# Minibinder design against a YgjP-like metallopeptidase domain

An arginine stands out on one strand of the target site, just ahead of a proline-bearing loop, offering both a positive charge and a long side chain to lie against. The target was a YgjP-like metallopeptidase domain-containing protein from Cytophagales, and the binder a helical protein of 76 residues. All structures and outcomes here were computed, with no binding measurement behind them.

Target sequence: MSGETHLYLGRPYRLKIKLNRIESVKIKRPFIEIAASDKSRAKELLNEWYLQKAKSKIPSIAKPLIDQFKKHKTEPVAMVFREMPTRWGSCTAKGKIILNPGLIKAPKGCIEYVIIHELCHLMHHSHTQKFIELQTKEMPNWEKQKSKLEKLLA

Starting binder: GIKEDLDEIEEAVRKLFYDKTLPQKEKNRRAAVLFAELSAVMKRVRRSNLSEREKMRFFLRINRLFAMLDEVVEVQ

Predicted complex (target, then binder):
Amino acid sequence: MSGETHLYLGRPYRLKIKLNRIESVKIKRPFIEIAASDKSRAKELLNEWYLQKAKSKIPSIAKPLIDQFKKHKTEPVAMVFREMPTRWGSCTAKGKIILNPGLIKAPKGCIEYVIIHELCHLMHHSHTQKFIELQTKEMPNWEKQKSKLEKLLA
Amino acid sequence: GIKEDLDEIEEAVRKLFYDKTLPQKEKNRRAAVLFAELSAVMKRVRRSNLSEREKMRFFLRINRLFAMLDEVVEVQ
Repeated sequence: MSGETHLYLGRPYRLKIKLNRIESVKIKRPFIEIAASDKSRAKELLNEWYLQKAKSKIPSIAKPLIDQFKKHKTEPVAMVFREMPTRWGSCTAKGKIILNPGLIKAPKGCIEYVIIHELCHLMHHSHTQKFIELQTKEMPNWEKQKSKLEKLLA
Repeated sequence: GIKEDLDEIEEAVRKLFYDKTLPQKEKNRRAAVLFAELSAVMKRVRRSNLSEREKMRFFLRINRLFAMLDEVVEVQ
């Protein structure tokens, strides 16, 4: 566990675990430092930290992309986070976007790809030619980013 | 087992999805319970020694049920 590589925004970090009454998780490159009351807590603290980072960082990445899509007179009604097997995102008929918090481990471009992909679903429910044309217009390099992301899922 | 638990969860999800009488707050509350049950089954599938083909079949079914619940829940 300690010394293993853990991705955050596409960069590898190693865990540094210390015993401490006051629990914390922080990045000090090249480490993610975990202060845990007990060694068994470290995994839980790391998972909580990842979720919190997803909820703070991904909306910041999403904002300019949501703004970019306003030219199409559409925007999501909500963005929520939930772990999903085999999927990075989904979009409801009413325009709620659901994102897998595991995305926080991917490079920023991969995160942007997923967000743009789900924003395209606000206009086209299926992956039709029109969907692909919109996605290409809004993110010309989407195929490269999709490929990188698939390697993370392998 | 996993299949029987998913059969029960699916029945409850469909009942909630097609319900036209419950107030939205109650739909959200019931959906939260079903999300938790479905997530627990997802973890059981992930940890199982089922074949990758069988796991994928269950995961696709779980994703469809998550999608139905997401359509039910309104953010307040």

Below, residues numbered 78 and above belong to the target, and the rest to the binder. The arginine, Arg82, met Phe35 of binder helix 2 and Phe66 and Asp70 of helix 3. The target loop from Glu83 to Arg87 lay against both helices, while the end of helix 3 and the binder's tail reached Ala78, Thr92 to Lys94, Lys96 and Ile98. Each variant was built on the current lead, the best design up to that point, and compared with it.

## 1. M42N and F66E

Together, M42N and F66E were predicted to be neutral and were not kept. In helix 2, Met42 had rested against the target's Glu83 and Pro85, whereas Asn42 only grazed Pro85. In helix 3, Glu66 gained a salt bridge with Arg82 but gave up phenylalanine's contact with Pro85. The Arg46–Glu83 salt bridge and Asn63's hydrogen bond to the Pro85 backbone also disappeared. The new charge pair may have offset these losses.

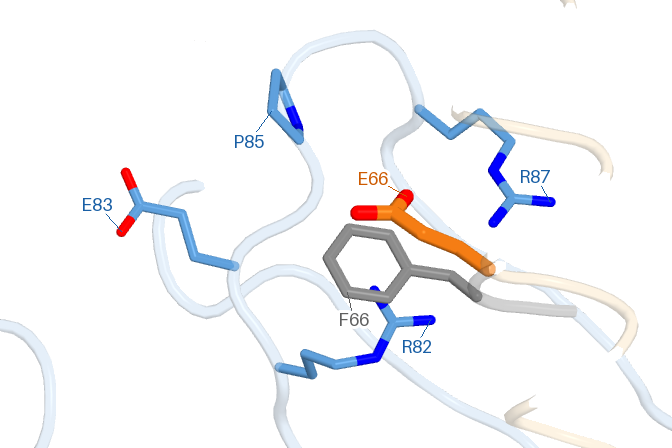
F66E near the target's Arg82, Glu83, Pro85 and Arg87, with the old side chain gray, the new one orange and target residues blue. The close-ups each come from a single predicted structure, whose polar contacts are dashed; some don't hold up in repeat predictions, and the text doesn't count them.

## 2. A31G

A31G was expected to enhance affinity and became the current lead. Neither residue at this helix 2 position kept contact with the target, but Asp70 gained packing and a salt bridge with the target's Lys96. Glycine usually destabilizes a helix, so any benefit was presumably indirect, perhaps a small adjustment in how the helices sat.

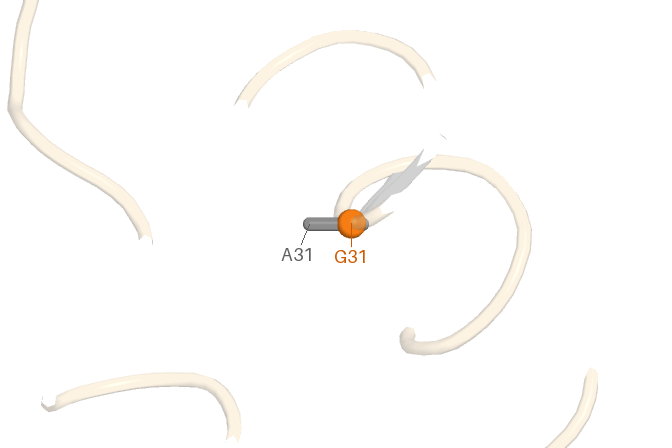
A31G, with no target residue close enough to be drawn.

## 3. D70E and E74I

With D70E and E74I, predicted affinity was far lower, and the variant was dropped. No reliable bound structure emerged. Asp70 had formed salt bridges with the target's Arg82 and Lys96, and Glu74 in the tail with Lys94. One substitution lengthened an acid and the other removed one, so their effects could not be separated.

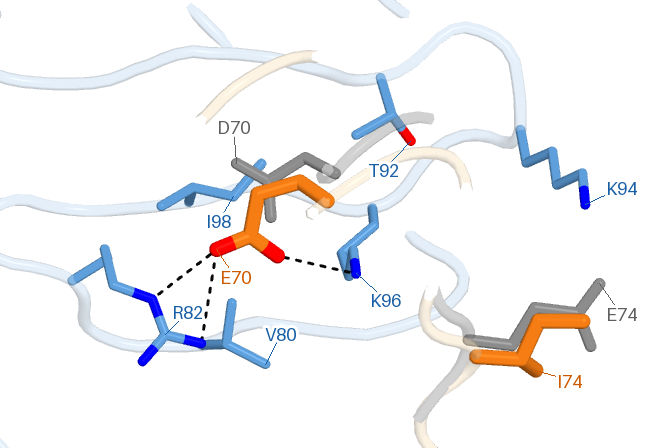
D70E and E74I, shown with target residues including Arg82, Lys94 and Lys96.

## 4. F35L

F35L was computed to be strongly unfavorable and was set aside. Phe35 had lain against the target's Arg82, and with leucine the binder could not be placed with confidence. An aromatic ring suits arginine's flat, charged end, and losing it may have mattered in this particular sequence.

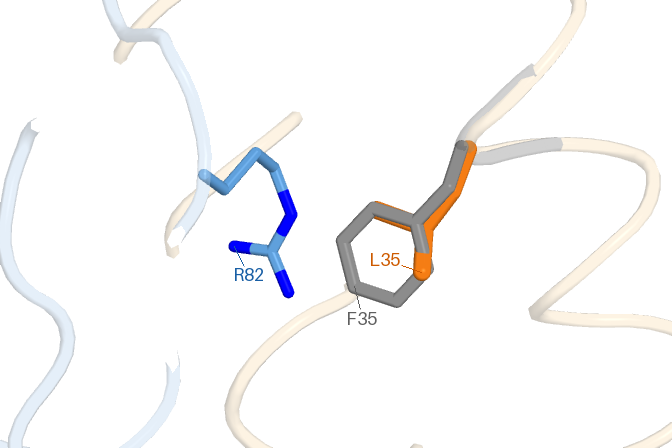
F35L beside the target's Arg82, with the variant laid onto the earlier design's pose.

## 5. R46N and N63K

The modelled interaction got much weaker with R46N and N63K, and neither was retained. The bound arrangement became uncertain. Arg46 in helix 2 had paired with the target's Glu83, while Asn63 in helix 3 had hydrogen-bonded to Thr86 and the Pro85 backbone. Asparagine cannot replace a salt bridge, and lysine would bring positive charge near the target's Arg87, so either change could have been responsible.

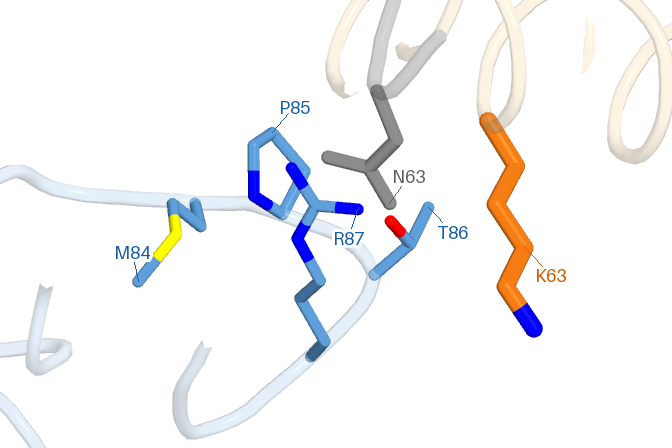
N63K beside the target's Met84, Pro85, Thr86 and Arg87.

## 6. L60M

L60M left predicted affinity essentially unchanged, and leucine stayed. Neither side chain at this helix 3 position engaged the target consistently, which fit the indifference to exchanging similar hydrophobic residues.

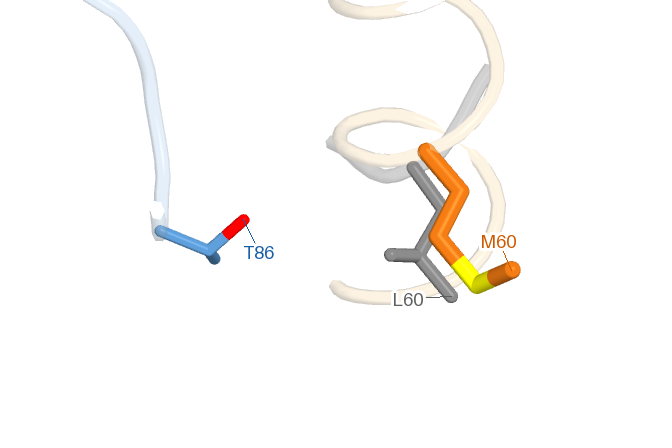
L60M, shown with the target's Thr86.

## 7. E74Q

E74Q was predicted to be neutral and was not adopted. The tail's salt bridge with the target's Lys94 dwindled to a glancing contact, and Asn63 no longer rested against Arg87. That salt bridge appeared dispensable, as charge pairs on flexible, exposed segments often are.

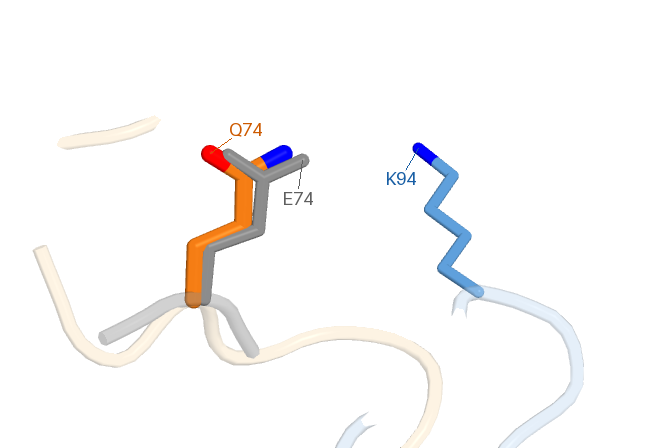
E74Q beside the target's Lys94.

## 8. F58H and F59Y

Predicted affinity was higher with F58H and F59Y, and both entered the current lead. In helix 3, position 58 stayed clear of the target, while Tyr59 lay against Pro85 and Thr86 as phenylalanine had. Tyrosine preserved a ring suited to proline and added a hydroxyl, but no new hydrogen bond to the target appeared. The contacts did not show which substitution helped.

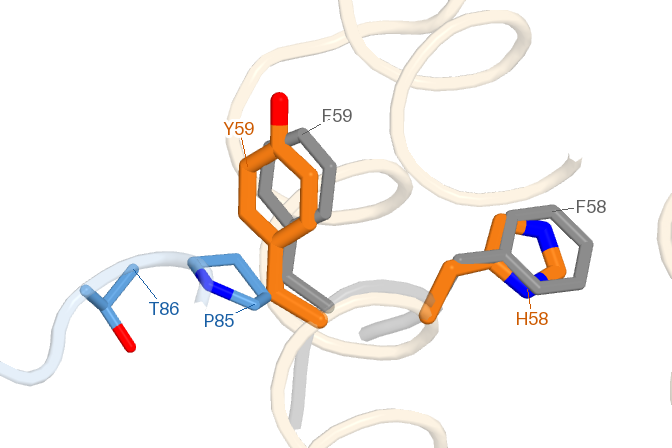
F59Y and F58H, shown with the target's Pro85 and Thr86.

## 9. K15A and F35L

The pairing of K15A with F35L was predicted to be beneficial and was carried forward. Position 15 in helix 1 had no lasting target contact before or after, and Leu35 took over phenylalanine's place against Arg82. An aromatic ring was thus not essential there. Since F35L had fared badly in variant 4, its effect seemed to depend on Ala15, His58 or Tyr59, although the contacts did not reveal how.

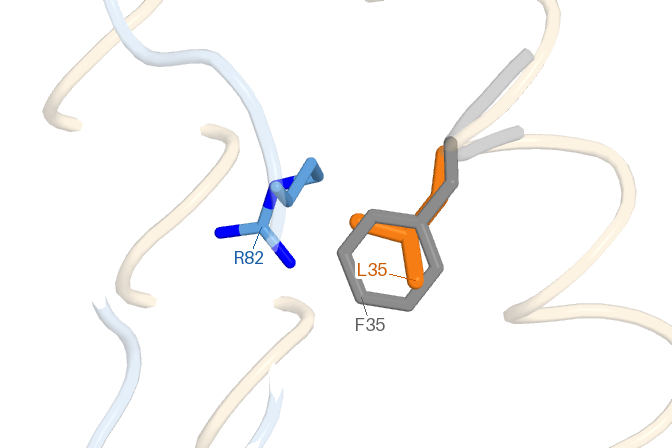
F35L beside the target's Arg82.

## 10. D70Y and E71S

D70Y with E71S was expected to reduce affinity sharply and was discarded. It yielded no dependable model of the complex. Tyrosine put a bulky, uncharged ring where Asp70 had paired with the target's Arg82 and Lys96. Serine shortened neighboring Glu71, which had touched Thr92 and hydrogen-bonded to the Ala93 backbone. Either loss might have loosened the end of helix 3.

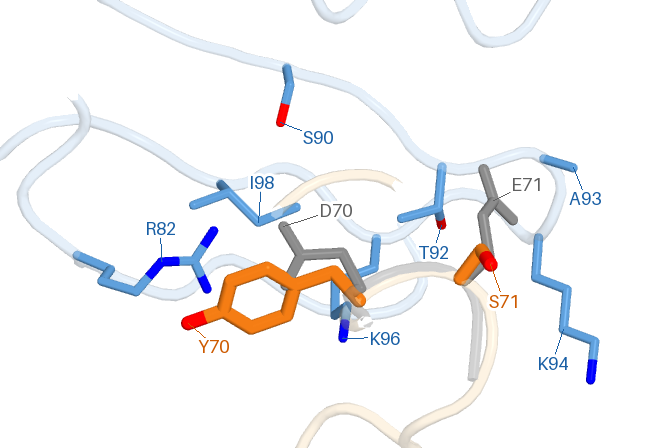
D70Y and E71S laid onto the earlier design's pose, near target residues including Arg82, Thr92, Ala93 and Lys96.

## 11. D70E

On its own, D70E was predicted to be strongly deleterious, so aspartate remained. Glu70 kept the salt bridges with the target's Arg82 and Lys96, the backbone hydrogen bond to Lys96, and the packing against Lys96 and Ile98. Farther along the helix, however, Asn63 lost its bond to the Pro85 backbone and Phe66 lost a contact it had by then made with Met84. The extra methylene probably preserved the charge pairs by nudging helix 3 out of its fit with the loop.

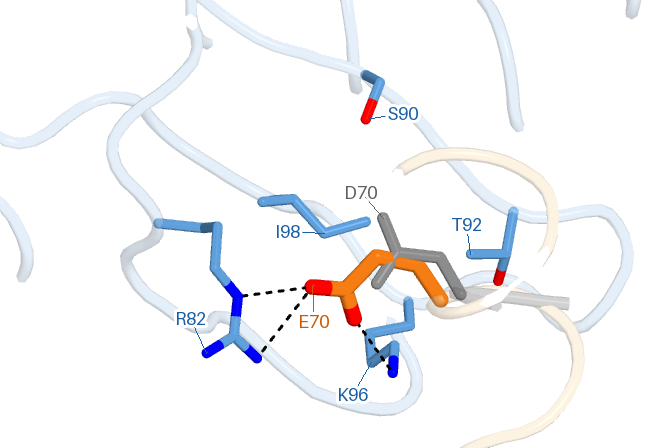
D70E among target residues including Arg82, Lys96 and Ile98.

## 12. Y59F and D70E

Combining Y59F with D70E was computed to be highly unfavorable, and the current lead stood. Phe59 still met the target's Pro85 and Thr86, and Glu70 held aspartate's partners. The losses at Asn63 and Phe66 recurred, and Asn63 also parted from Arg87. D70E alone could account for the outcome, so little was learned about the tyrosine hydroxyl.

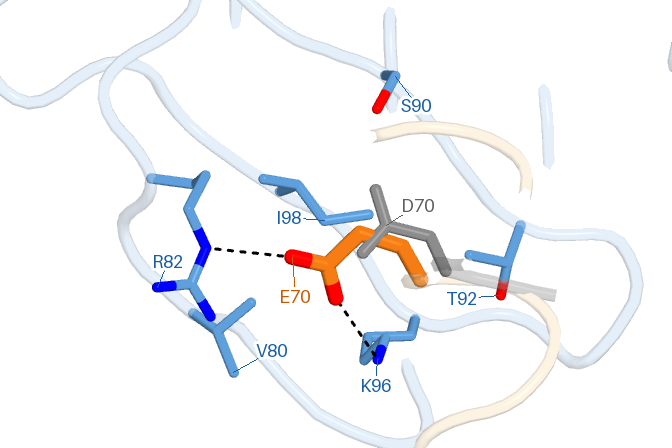
D70E, shown with target residues including Val80, Arg82, Lys96 and Ile98.

## 13. Y59F and V75E

Y59F and V75E made the modelled interaction far weaker and were rejected. In the tail, Val75 had rested against the target's Ala78 and Lys96, but Glu75 instead touched Val80 and formed a salt bridge with Arg82.

The binder settled in a different position. Lys43 and Arg46 reached Thr86, and Phe66 reached Arg87. Meanwhile Phe59 lost hold of the target, Leu35 left Arg82, and Met42 left Glu83 and Met84. The new acid may have drawn the binder out of register, though its effect was not isolated.

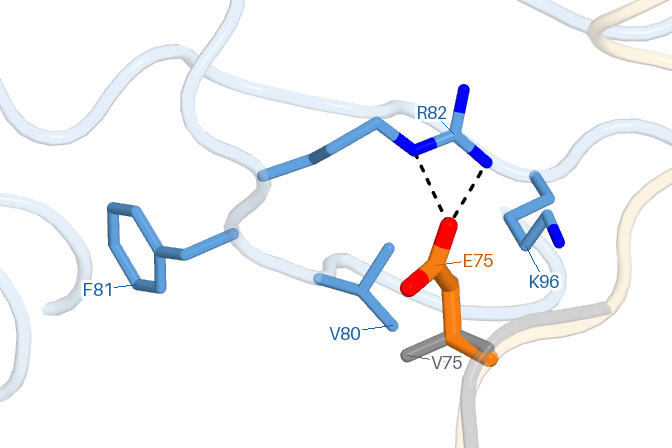
V75E near the target's Val80, Phe81, Arg82 and Lys96, with the old binder laid onto the new pose.

## 14. A15K and L60Y

Predicted affinity fell steeply with A15K and L60Y, which were not kept. The binder's placement became unreliable, although neither position had been in regular contact with the target. Restoring Lys15 alongside Leu35 echoed variant 4, but the bulky Tyr60 could equally have been responsible.

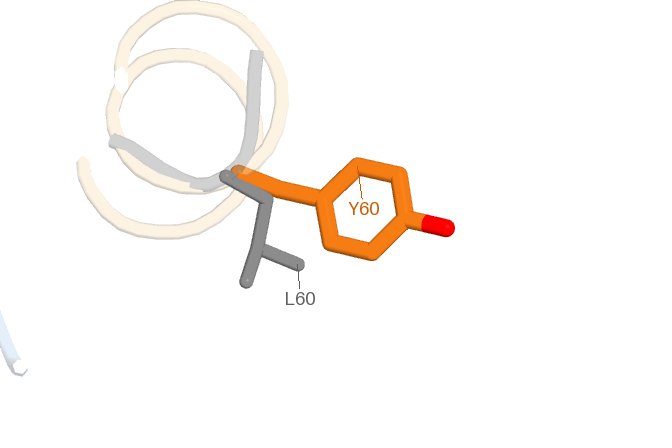
L60Y laid onto the earlier design's pose, with no target residue close enough to be drawn.

## 15. N63V and F66D

N63V plus F66D was predicted to be severely deleterious and went no further. No convincing complex was obtained. Valine could not make Asn63's side-chain hydrogen bonds to the target loop, and aspartate removed the ring lying against Arg82, Met84 and Pro85. An acid at position 66 had been tolerated in variant 1, which cast suspicion on the loss of Asn63 or on aspartate's shorter reach.

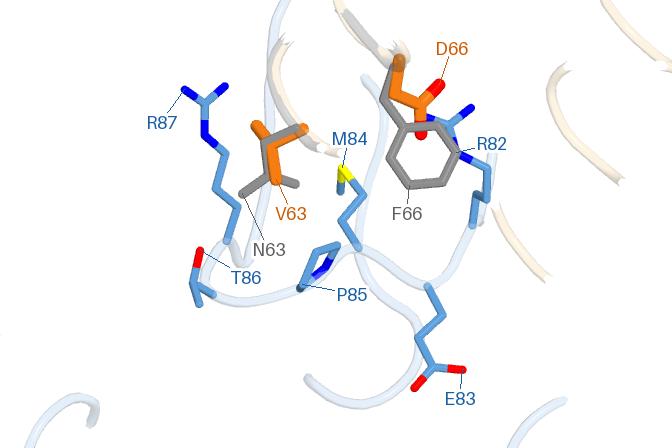
F66D and N63V laid onto the earlier design's pose, beside the target's Arg82 through Arg87.

## 16. E37Q

E37Q was expected to reduce affinity greatly, and glutamate was retained. Glu37 in helix 2 had no persistent target contact, yet neutralizing it left the binding mode unresolved. The contacts offered no explanation, though the charge might have supported the binder's fold or its attraction to this basic site.

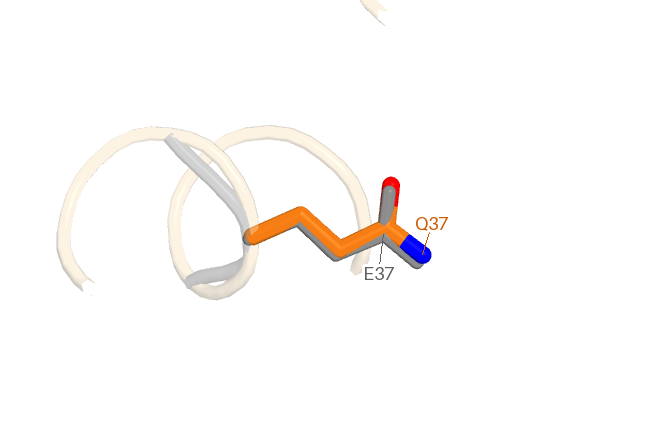
E37Q laid onto the earlier design's pose, with no target residue close enough to be drawn.

## 17. L60R

The modelled interaction got stronger with L60R, which joined the current lead. Like leucine and methionine before it, Arg60 formed no lasting contact with the target. A charged, helix-friendly side chain may have suited this position beside the interface, but the contacts did not explain the gain.

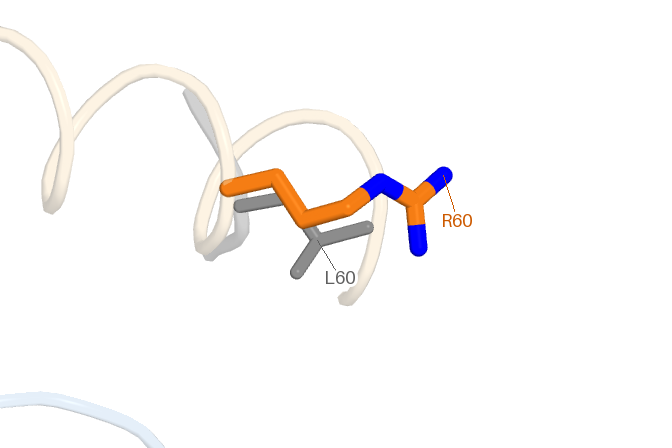
L60R, with no target residue close enough to be drawn.

## 18. F66Y

F66Y was computed to be unfavorable, so phenylalanine stayed. Tyr66 kept the contacts with the target's Arg82 and Pro85 and added Met84. Its hydroxyl found no hydrogen-bond partner on the target, and enclosing an unpaired polar group may have cost more than the added contact returned.

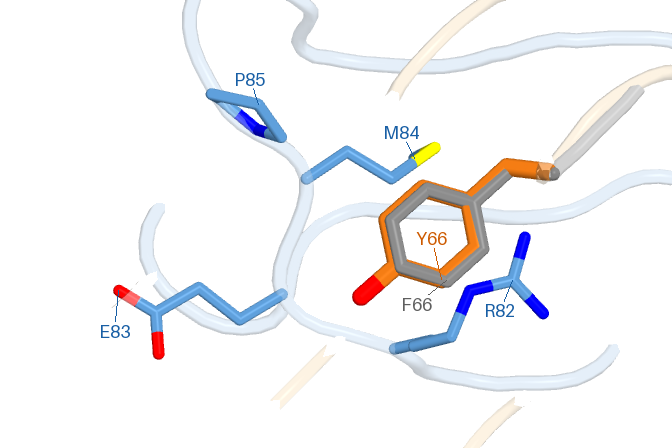
F66Y beside the target's Arg82, Glu83, Met84 and Pro85.

## 19. Y59L

With Y59L, predicted affinity was much lower, and tyrosine was kept. Leu59 still touched the target's Pro85 but no longer reached Thr86, and Asn63 lost its hydrogen bond to the Pro85 backbone. The larger, flat ring apparently covered the loop better and helped position Asn63, one helical turn away.

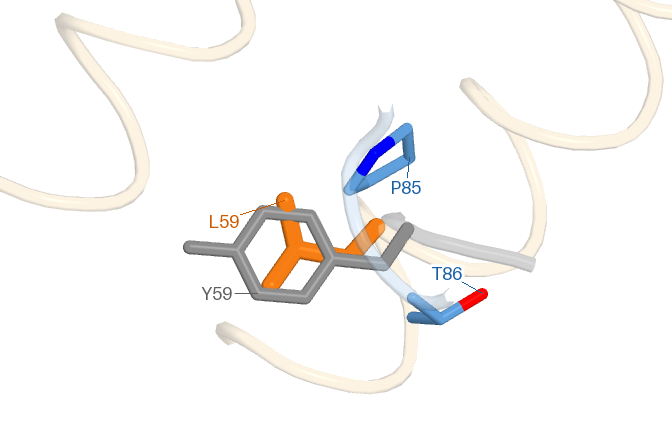
Y59L beside the target's Pro85 and Thr86.

## The final design

The best design overall was variant 17, carrying K15A, A31G, F35L, F58H, F59Y and L60R. Its predicted affinity was far higher than that of the start, and its interface was modelled with confidence. Among the changed residues, only Leu35 and Tyr59 contacted the target.

Final binder: GIKEDLDEIEEAVRALFYDKTLPQKEKNRRGAVLLAELSAVMKRVRRSNLSEREKMRHYRRINRLFAMLDEVVEVQ

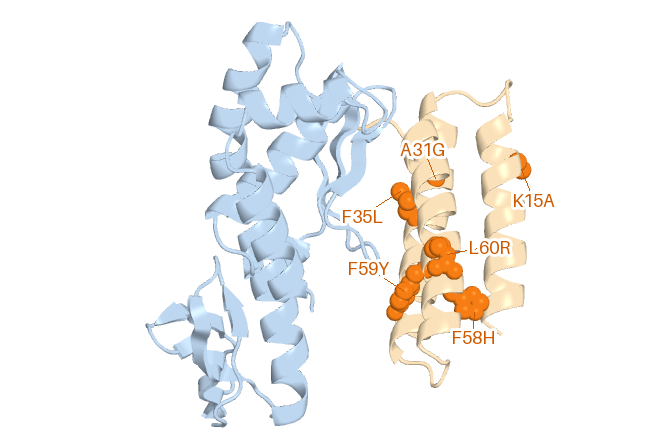
The final complex, with the target pale blue, the binder pale orange and side chains that differ from the start as orange spheres.

## What this target wants from a binder

The predictions favored close coverage of the target's Pro85 and Thr86, with an aromatic ring at binder position 59 and nonpolar support from Met42, Met56, Ile62 and Phe66. They also favored keeping Asn63 to hydrogen-bond with this loop, although it was never changed alone. Its bond to the Pro85 backbone vanished in several of the poorest variants, but also in a neutral one.

At the target's Arg82 and Lys96, the preference was for a short acid, Asp70, with Phe66 and a hydrophobic residue at position 35 flanking the arginine. Leucine served at 35 only after other substitutions. Arg46 against Glu83, Glu71 against Thr92 and Ala93, the Val73 backbone against Lys96, and Val75 against Ala78 completed the interface, though none was tested singly. The charge at position 74 appeared optional.

The predictions argued against glutamate at 70, leucine at 59, tyrosine at 66 and glutamine at 37, and less conclusively against an acid at 75. Away from the target, they favored keeping Gly31, Glu37 and Arg60, for reasons the contacts left open. Overall, they favored preserving the fit of helix 3 against the target's proline loop over adding contacts or salt bridges.